Researcher: The target is a Streptomyces protein containing a peptidoglycan binding-like domain, with this sequence: MLTSRRARPLAALVLAASTLGTLLATAPQASASEYRSACFDSVGTRRSANGWLIPARNFQYGSTGVCVRELQSDVASIMGIDPADWPFVDGVFGTKTDDYIKEFQRQHHLIVDGVVGPNTWEALISRTTD

The starting binder is an antibody Fv: VH: QVQLQESGPGLVKPSETLSLTCTVSGFSVKFYRLHWVRQAPGKGLEWLGVISLDGKTTYNTPFTSRLTISVDTSKNQFSLKLSSVTAADTAVYYCARESNRALYHWGQGTLVTVSS VL: EIVLTQSPDFQSVTPKEKVTITCRASQSVSNKLHWYQQKPDQSPKLLIKHASTLQSGIPSRFSGSGSGTDFTLTINSLEAEDAATYYCQQSQSYPLTFGQGTKLEIK

Predicted structure:
């Protein structure tokens, strides 16, 4: 039944999954973006420190592509900002995206460098669902 | 961690301007839509207006001529001014931060009484 | 302007009972309908956004349903702490509007 790509967000949550299915239903703040599958296909995947399946590449100012659309959509969704009201979900990591990523990093106690690396990707992915 | 706190005079004379400031922490005002909502004593909630990320404002129709919402990014604050007040403007005033079109984070509210 | 009409205005309820509050919109708001709880002398607290999405930290006895013009908030087994006024709010279009409120009291 379960897909081979199901990450283990926390080891404690995997045990007795059948009786704890309702606990997993409370996990993410926001829904996964429409770009996630395409991003994973485009750059491949790796595991974060806590076992989450994340994109295999880092992204930062100057980056482009479907993974940039993914991170733009994810950060806006998690921060509660309607993507339709922000004209930058366009797959181009420019100044506005850099500002948003840094604000997300501040809010989530990450290194504030504007680089979407493993820890920032984990923070984005673990707060959204497929 | 996200906190909003209203401040300003609790008593305002009729015909004068009601002025309130919302001071926030845990986020930067420049990234969010920020709202003012009020509640007259014993009455329901009334939306006053919003300031968007780009500084654009939208006001509820009865207030378009009297209401100004502004943001001060350097102080991490946003403000409400309501001119020409009457007793009908007596209410608890709330500031709120939007989360995906809903108002998830609210200040605790401040009562403003309009009385001579 | 989209008018939201709640029903009932007031309800006195025995603990453990199921409570249903309705909200009708004067025109379609799609799923852009949100529910708030307000206890005396407190600010409103978001319970449910987008018709049915339960917010973090809200007990699972609360649920929401509906789309378009007809929406329902359900408290499946009322607790004493649920005595409050409940508001629906639409975000389909400006101006944002609230329902008139539904006050729940404990019998």
């Amino acid at each position: 039944m379960l897909t081979s790509r199901r990450a283990r967000p926390l080891a404690a949550l995997v045990l007795a999954a059948s009786t704890l299915g309702t606990l997993l239903a409370t996990a993410p703040q926001a829904s996964a973006s429409e770009y996630r599958s395409a991003c994973f296909d485009s750059v491949g995947t790796r595991r974060s420190a806590n076992g989450w399946l994340i994109p295999a590449r880092n992204f930062q100012y100057g980056s482009t592509g479907v993974c940039v659309r993914e991170l733009q959509s994810d950060v806006a969704s998690i921060m509660g900002i309607d993507p339709a009201d922000w004209p930058f979900v366009d797959g181009v990591f420019g100044t506005k995206t850099d500002d948003y990523i840094k604000e997300f990093q501040r809010q989530h106690h990450l290194i504030v460098d504007g680089v979407v690396g493993p820890n920032t990707w984990e923070a984005l992915i673990s707060r959204t669902t497929d | 961690q996200v906190q909003l706190q209203e401040s300003g005079p609790g008593l305002v004379k009729p015909s004068e301007t009601l002025s309130l400031t919302c001071t926030v922490s845990g986020f930067s005002v420049k990234f969010y839509r920020l709202h003012w909502v009020r509640q007259a004593p014993g009455k329901g909630l009334e939306w006053l207006g919003v300031i968007s990320l780009d500084g654009k404002t939208t006001y509820n129709t009865p207030f378009t001529s009297r209401l100004t919402i502004s943001v001060d990014t350097s102080k991490n604050q946003f403000s409400l001014k309501l001119s020409s007040v009457t007793a009908a403007d007596t209410a608890v005033y709330y500031c709120a931060r939007e989360s995906n079109r809903a108002l998830y984070h609210w200040g605790q509210g401040t009562l403003v009484t309009v009385s001579s | 302007e989209i008018v939201l009409t709640q029903s009932p205005d007031f309800q006195s309820v025995t603990p453990k009972e199921k409570v249903t509050i309705t909200c009708r919109a004067s025109q379609s708001v799609s799923n852009k309908l949100h529910w708030y709880q307000q206890k005396p002398d407190q600010s409103p607290k978001l319970l449910i956004k987008h018709a049915s999405t339960l917010q973090s930290g809200i007990p699972s006895r609360f649920s929401g349903s509906g789309s378009g013009t007809d929406f329902t908030l359900t408290i499946n087994s009322l607790e004493a702490e649920d005595a409050a006024t409940y508001y629906c709010q639409q975000s389909q279009s400006y101006p944002l509007t609230f329902g008139q409120g539904t006050k729940l009291e404990i019998k």

Where do they meet?

Modeller: Every structure and binding effect here is computed, not measured. H: and L: mark the binder's heavy and light chains, each numbered sequentially, and target residues have no prefix.

In CDR-H1, H:S28 hydrogen-bonds to E103, and H:F31 rests against the helical residues M79, D99, Y100 and E103. H:Y32 lies on M79 and I81 and hydrogen-bonds to Q107, while H:R33 forms a salt bridge with D85. In CDR-H2, H:L53 meets W86. In CDR-H3, H:N100 pairs backbone to backbone with the loop residue G80, and H:R101 makes salt bridges with D82 and D85.

Researcher: With that as the baseline, what do H:S28K, H:F31R and H:S99Q do?

Modeller: They give a far poorer predicted binder, with no reliable pose. Long cations replace the serine at E103 and the ring against M79 and Y100, while H:S99, beside G80, grows. Nearby acids may not compensate for lost aromatic packing, but no single swap can be blamed.

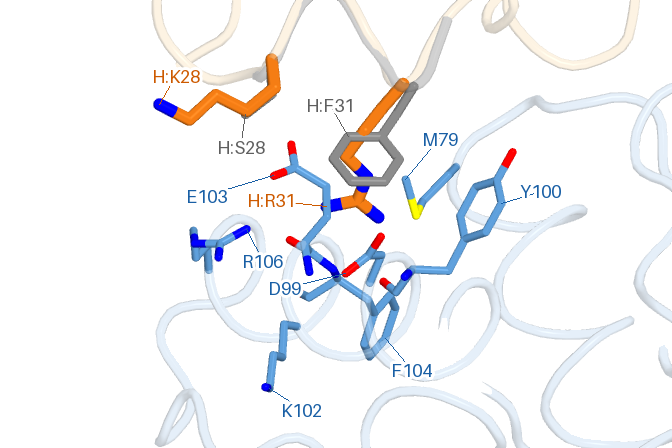
H:F31R and H:S28K on the earlier pose near M79, Y100 and E103, with old side chains gray, new ones orange and target residues blue. These views use one predicted model apiece and draw its polar contacts as dashes; only those that persist from model to model count as bonds in the text.

Researcher: What about H:Y32R with H:R33K?

Modeller: The pair is predicted to destabilize the complex greatly, and the new contacts are uncertain. The ring covering M79 and I81 is gone. Lysine keeps the charge facing D85 but lacks arginine's flat, forked group, which suits a carboxylate.

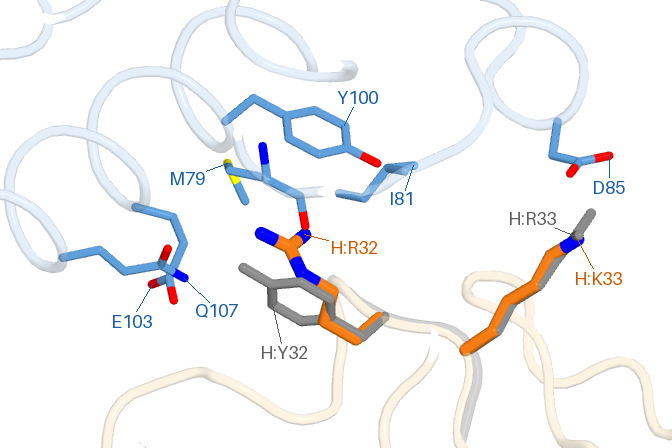
H:Y32R and H:R33K on the earlier pose, near M79, I81, D85 and Q107.

Researcher: And H:G26D with H:R33E?

Modeller: That variant is far less likely to bind, by the model, and cannot be placed reliably. H:G26 only grazes Q107, whereas H:R33 pairs with D85, so repulsion between the new glutamate and D85 is a plausible cause.

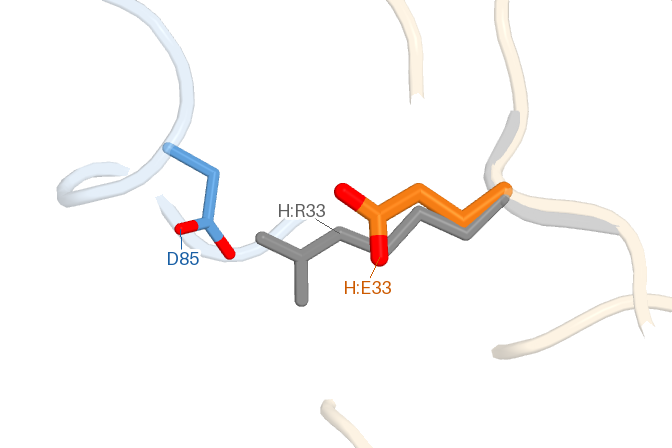
H:R33E on the earlier pose, beside D85.

Researcher: How do H:S28Y, H:L53I and H:R97V fare?

Modeller: Predicted binding is much weaker, without a trustworthy pose. Tyrosine may crowd E103, isoleucine reshapes the side chain facing W86, and losing H:R97, which only brushes M79, might disturb the base of CDR-H3. The round cannot separate these possibilities.

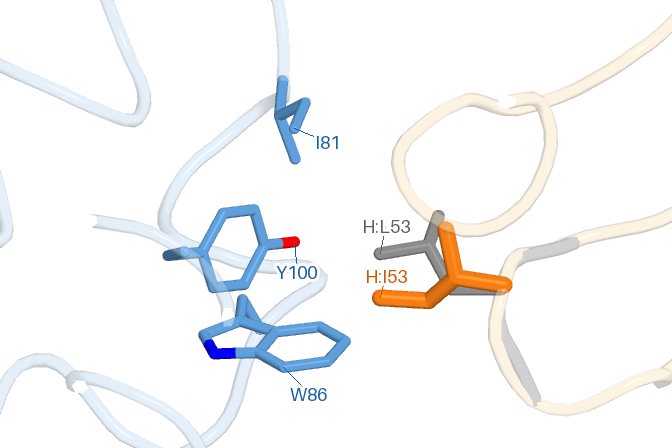
H:L53I on the earlier pose, near I81, W86 and Y100.

Researcher: What does H:L53T do alone?

Modeller: It is predicted to be harmless, with no clear gain, so the baseline stays. Leucine's packing against W86 gives way to a faint threonine contact with D85, suggesting that this packing is dispensable.

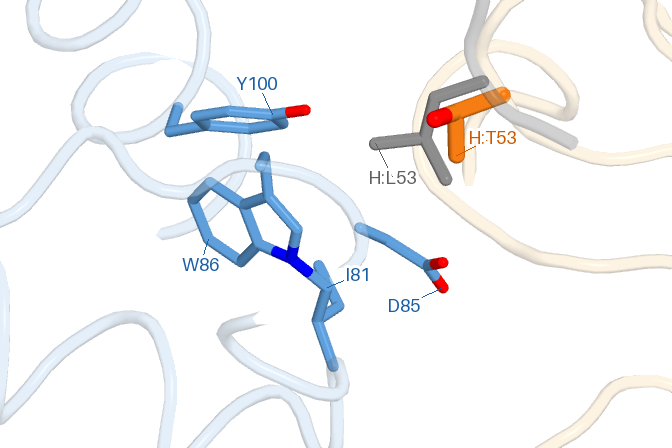
H:L53T near I81, D85, W86 and Y100.

Researcher: And H:F31N with H:E98S?

Modeller: Together they are predicted to be very harmful, and no dependable pose emerges. H:E98 merely skims G80, but H:F31 has broad contact with M79, D99, Y100 and E103. A small polar amide probably cannot cover that surface as a ring does.

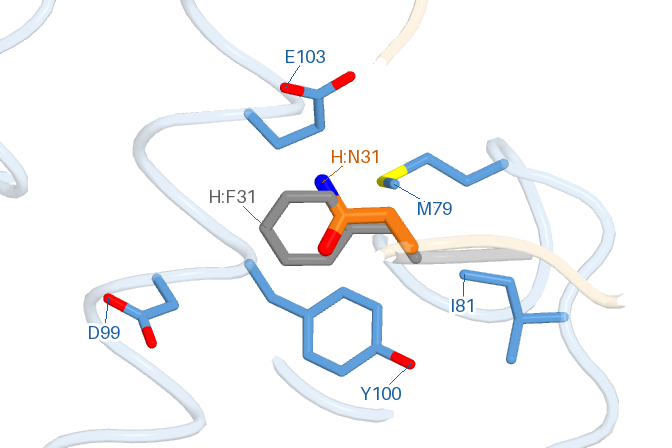
H:F31N on the earlier pose, near M79, D99, Y100 and E103.

Researcher: What comes of H:Y104A with L:L96Y?

Modeller: This is a better predicted binder and becomes the baseline. Neither position, in CDR-H3 and CDR-L3 respectively, touches the target steadily before or after, so contacts do not explain the gain. Removing one ring and adding another might change how the loops settle.

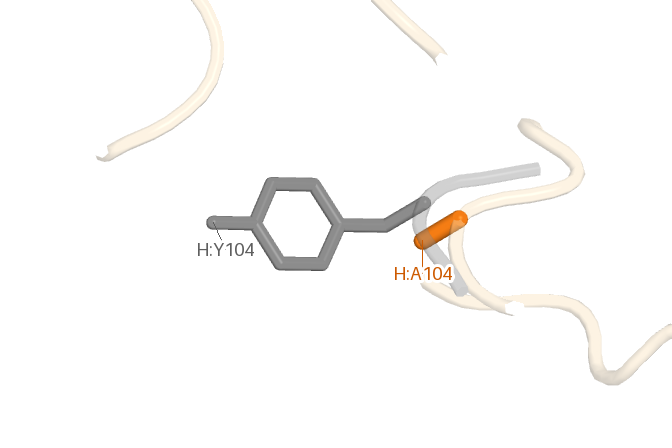
H:Y104A, with no target residue close enough to draw.

Researcher: On that baseline, what about H:F27D and H:Y32F?

Modeller: The variant is predicted to bind far more weakly, and its pose is unresolved. Phenylalanine at H:32 keeps a ring but lacks the hydroxyl for bonding to Q107. H:F27 only brushes E103 and Q107, though replacing it with an acid could unsettle CDR-H1.

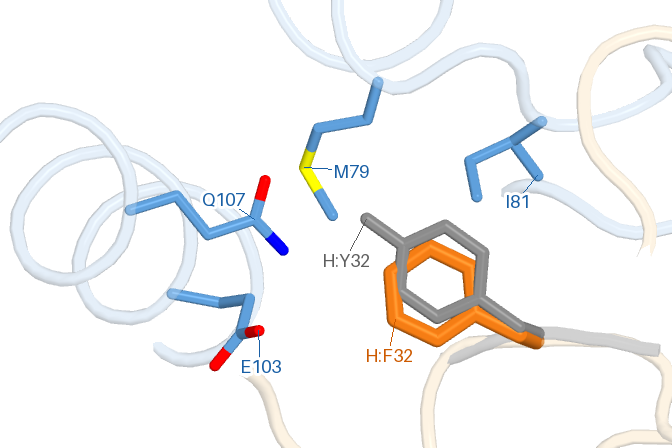
H:Y32F on the earlier pose, near M79, I81 and Q107.

Researcher: How does H:L53T fare in this background?

Modeller: Here it is predicted to be helpful, and it joins the baseline. The leucine now lies against D85 rather than W86, and threonine touches D85 only lightly. A smaller polar group may suit that acid better, which could explain why the same swap is neutral in the starting design.

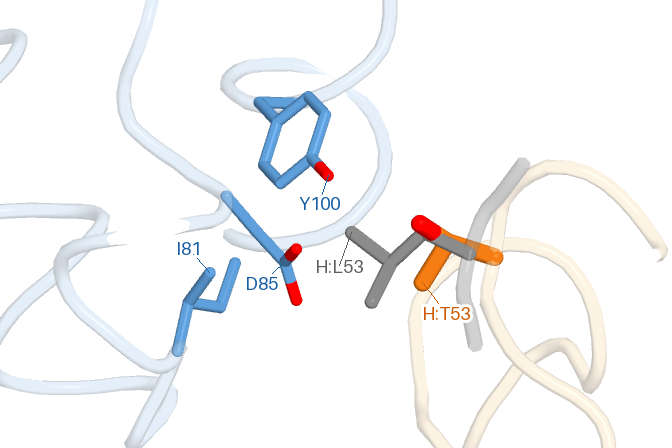
H:L53T near I81, D85 and Y100.

Researcher: And H:T53L with H:N100F?

Modeller: They make a poorer predicted binder. Phenylalanine keeps the backbone bond and packing with G80 and adds contact with S77, while leucine grazes D85 and Y100. Undoing the previous round could account for the decline, so the phenylalanine's own effect is unclear.

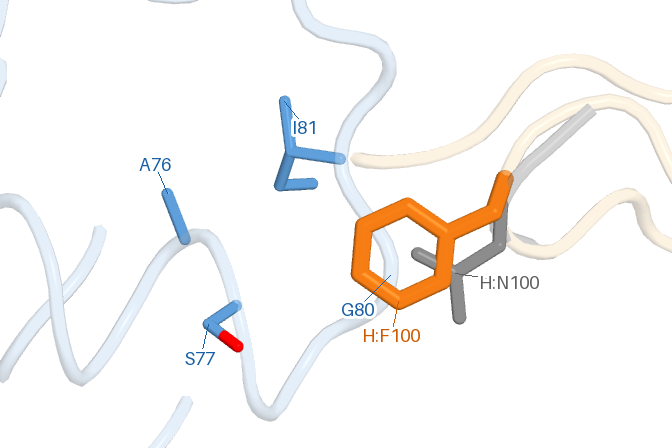
H:N100F near A76, S77, G80 and I81.

Researcher: What happens with H:S99F and L:N31S?

Modeller: Binding becomes far less likely, by the model, with no credible pose. H:S99 sits at the edge of M79 and G80, where a rigid ring may not fit. L:N31, in CDR-L1, has no lasting target contact, though its swap could act indirectly.

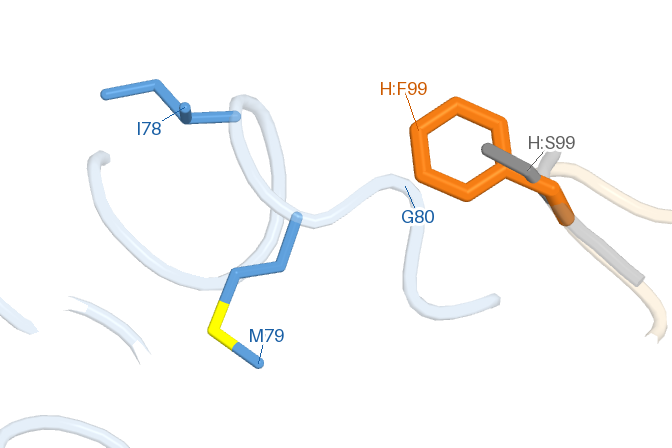
H:S99F near I78, M79 and G80.

Researcher: What about H:E98T, H:S99K and H:L103F, all in CDR-H3?

Modeller: They are predicted to stabilize the complex and are carried forward. H:T98 now brushes G80, H:K99 adds I78 to that position's light contacts with M79 and G80, and H:103 still has no steady contact.

Elsewhere, H:Y32 gains a hydrogen bond to the M79 backbone and packing on I81, and H:R101 gains packing on P83. H:S28 loses a hydrogen bond to E103, and H:N100 its packing on G80. Removing a negative charge near an acidic surface may help, but that swap is not isolated.

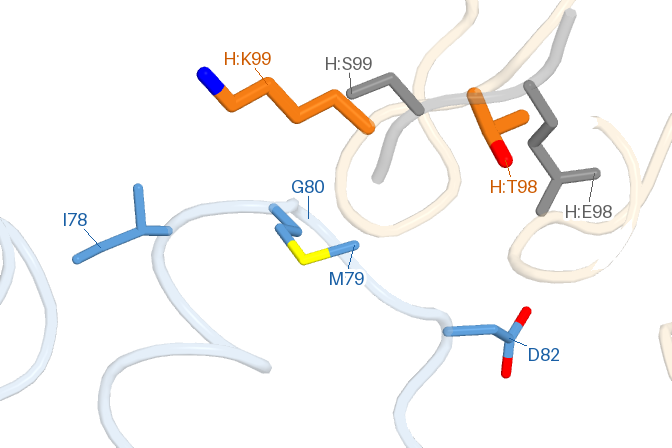
H:S99K and H:E98T near I78, M79, G80 and D82.

Researcher: And H:K99S with L:S30G?

Modeller: This variant is predicted to bind more tightly and becomes the baseline. Serine retains only a light touch on G80, and L:30, in CDR-L1, has no steady contact either way. The contacts offer little explanation, but the lysine appears unnecessary for the previous gain.

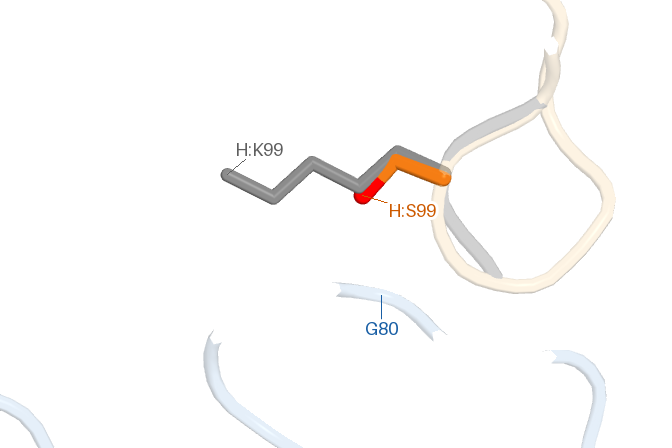
H:K99S beside G80, with the old binder laid onto the new pose.

Researcher: What do H:R101Y and L:H50F do?

Modeller: They are predicted to be harmful. Tyrosine packs along D82, P83 and A84, with hydrogen bonds to D82 and the A84 backbone, and H:T98 gains a bond to D82. However, D82 loses its salt bridges to both H:R101 and H:R33, along with its packing against H:R33. Those charge pairs seem to outweigh the new contacts, although L:H50F, in CDR-L2 and without steady target contact, may contribute.

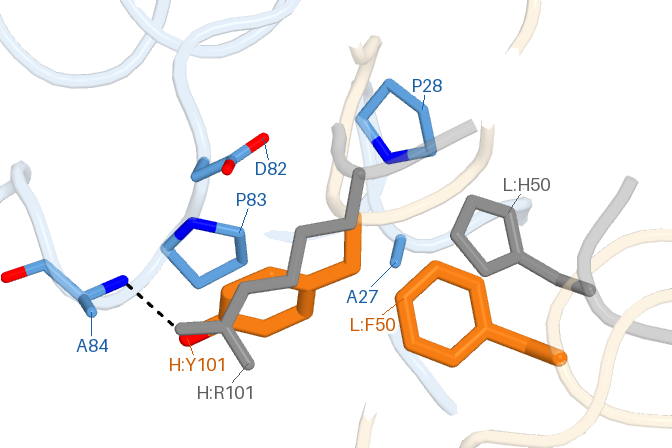
H:R101Y and L:H50F, with A27, P28, D82, P83 and A84.

Researcher: And H:R33K with H:S99K?

Modeller: The result is a far poorer predicted binder. H:R33 forms salt bridges with both D82 and D85, whereas lysine keeps only D82. H:K99 again brushes I78, M79 and G80, while H:Y32 loses its bond to the M79 backbone and H:R101 its packing on P83. Since H:K99 appears in an earlier improvement, H:R33K is the likelier main cause.

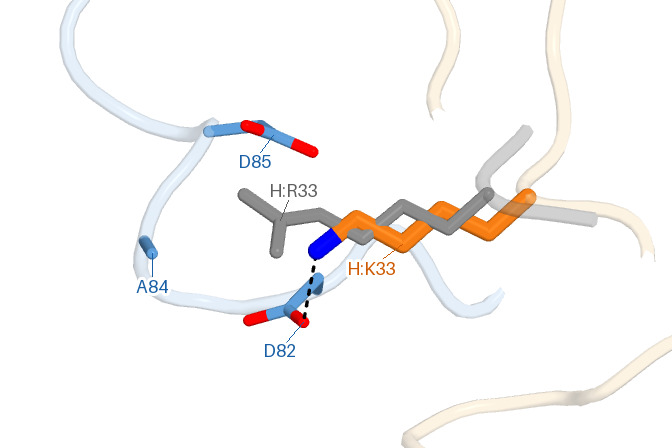
H:R33K near D82, A84 and D85.

Researcher: Which design comes out best overall?

Modeller: The one carrying H:L53T, H:E98T, H:L103F, H:Y104A, L:S30G and L:L96Y. It is a far better predicted binder than the start, with a confidently modelled interface. Its sequence is: VH: QVQLQESGPGLVKPSETLSLTCTVSGFSVKFYRLHWVRQAPGKGLEWLGVISTDGKTTYNTPFTSRLTISVDTSKNQFSLKLSSVTAADTAVYYCARTSNRAFAHWGQGTLVTVSS VL: EIVLTQSPDFQSVTPKEKVTITCRASQSVGNKLHWYQQKPDQSPKLLIKHASTLQSGIPSRFSGSGSGTDFTLTINSLEAEDAATYYCQQSQSYPYTFGQGTKLEIK

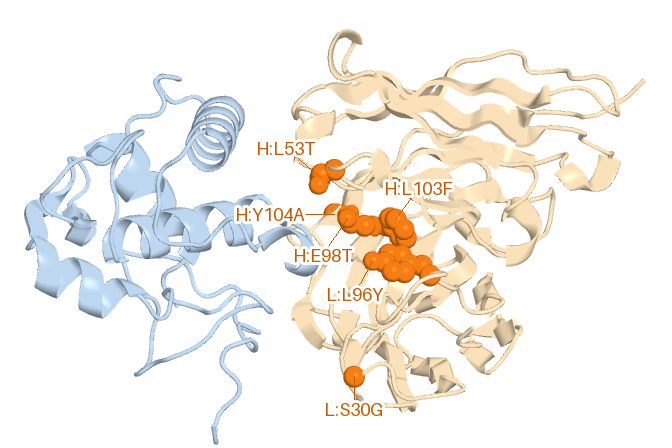
The final complex, with the target pale blue, the binder pale orange and side chains that differ from the start as orange spheres.

Researcher: What does this target want from a binder?

Modeller: The predictions favor an interface carried by CDR-H1 and CDR-H3. They favor aromatic rings around M79: phenylalanine at H:31 against the helix bearing Y100, and tyrosine at H:32, covering I81 and bonding to Q107 and the M79 backbone. For the acidic patch they favor arginines, with H:R33 reaching D82 and D85 and H:R101 reaching D82. Backbone bonds from H:S28 to E103 and H:N100 to G80 support these, as do a salt bridge from H:K30 to D99 and a hydrogen bond from H:Q1 to the target's H109.

At the margins, the preferred design has small polar residues at H:53, H:98 and H:99. The predictions argue against replacing the CDR-H1 rings with polar or charged groups, giving up either arginine, or placing rings at H:28 or H:99. Most of that evidence comes from combined swaps, so it supports the overall pattern more firmly than any single position.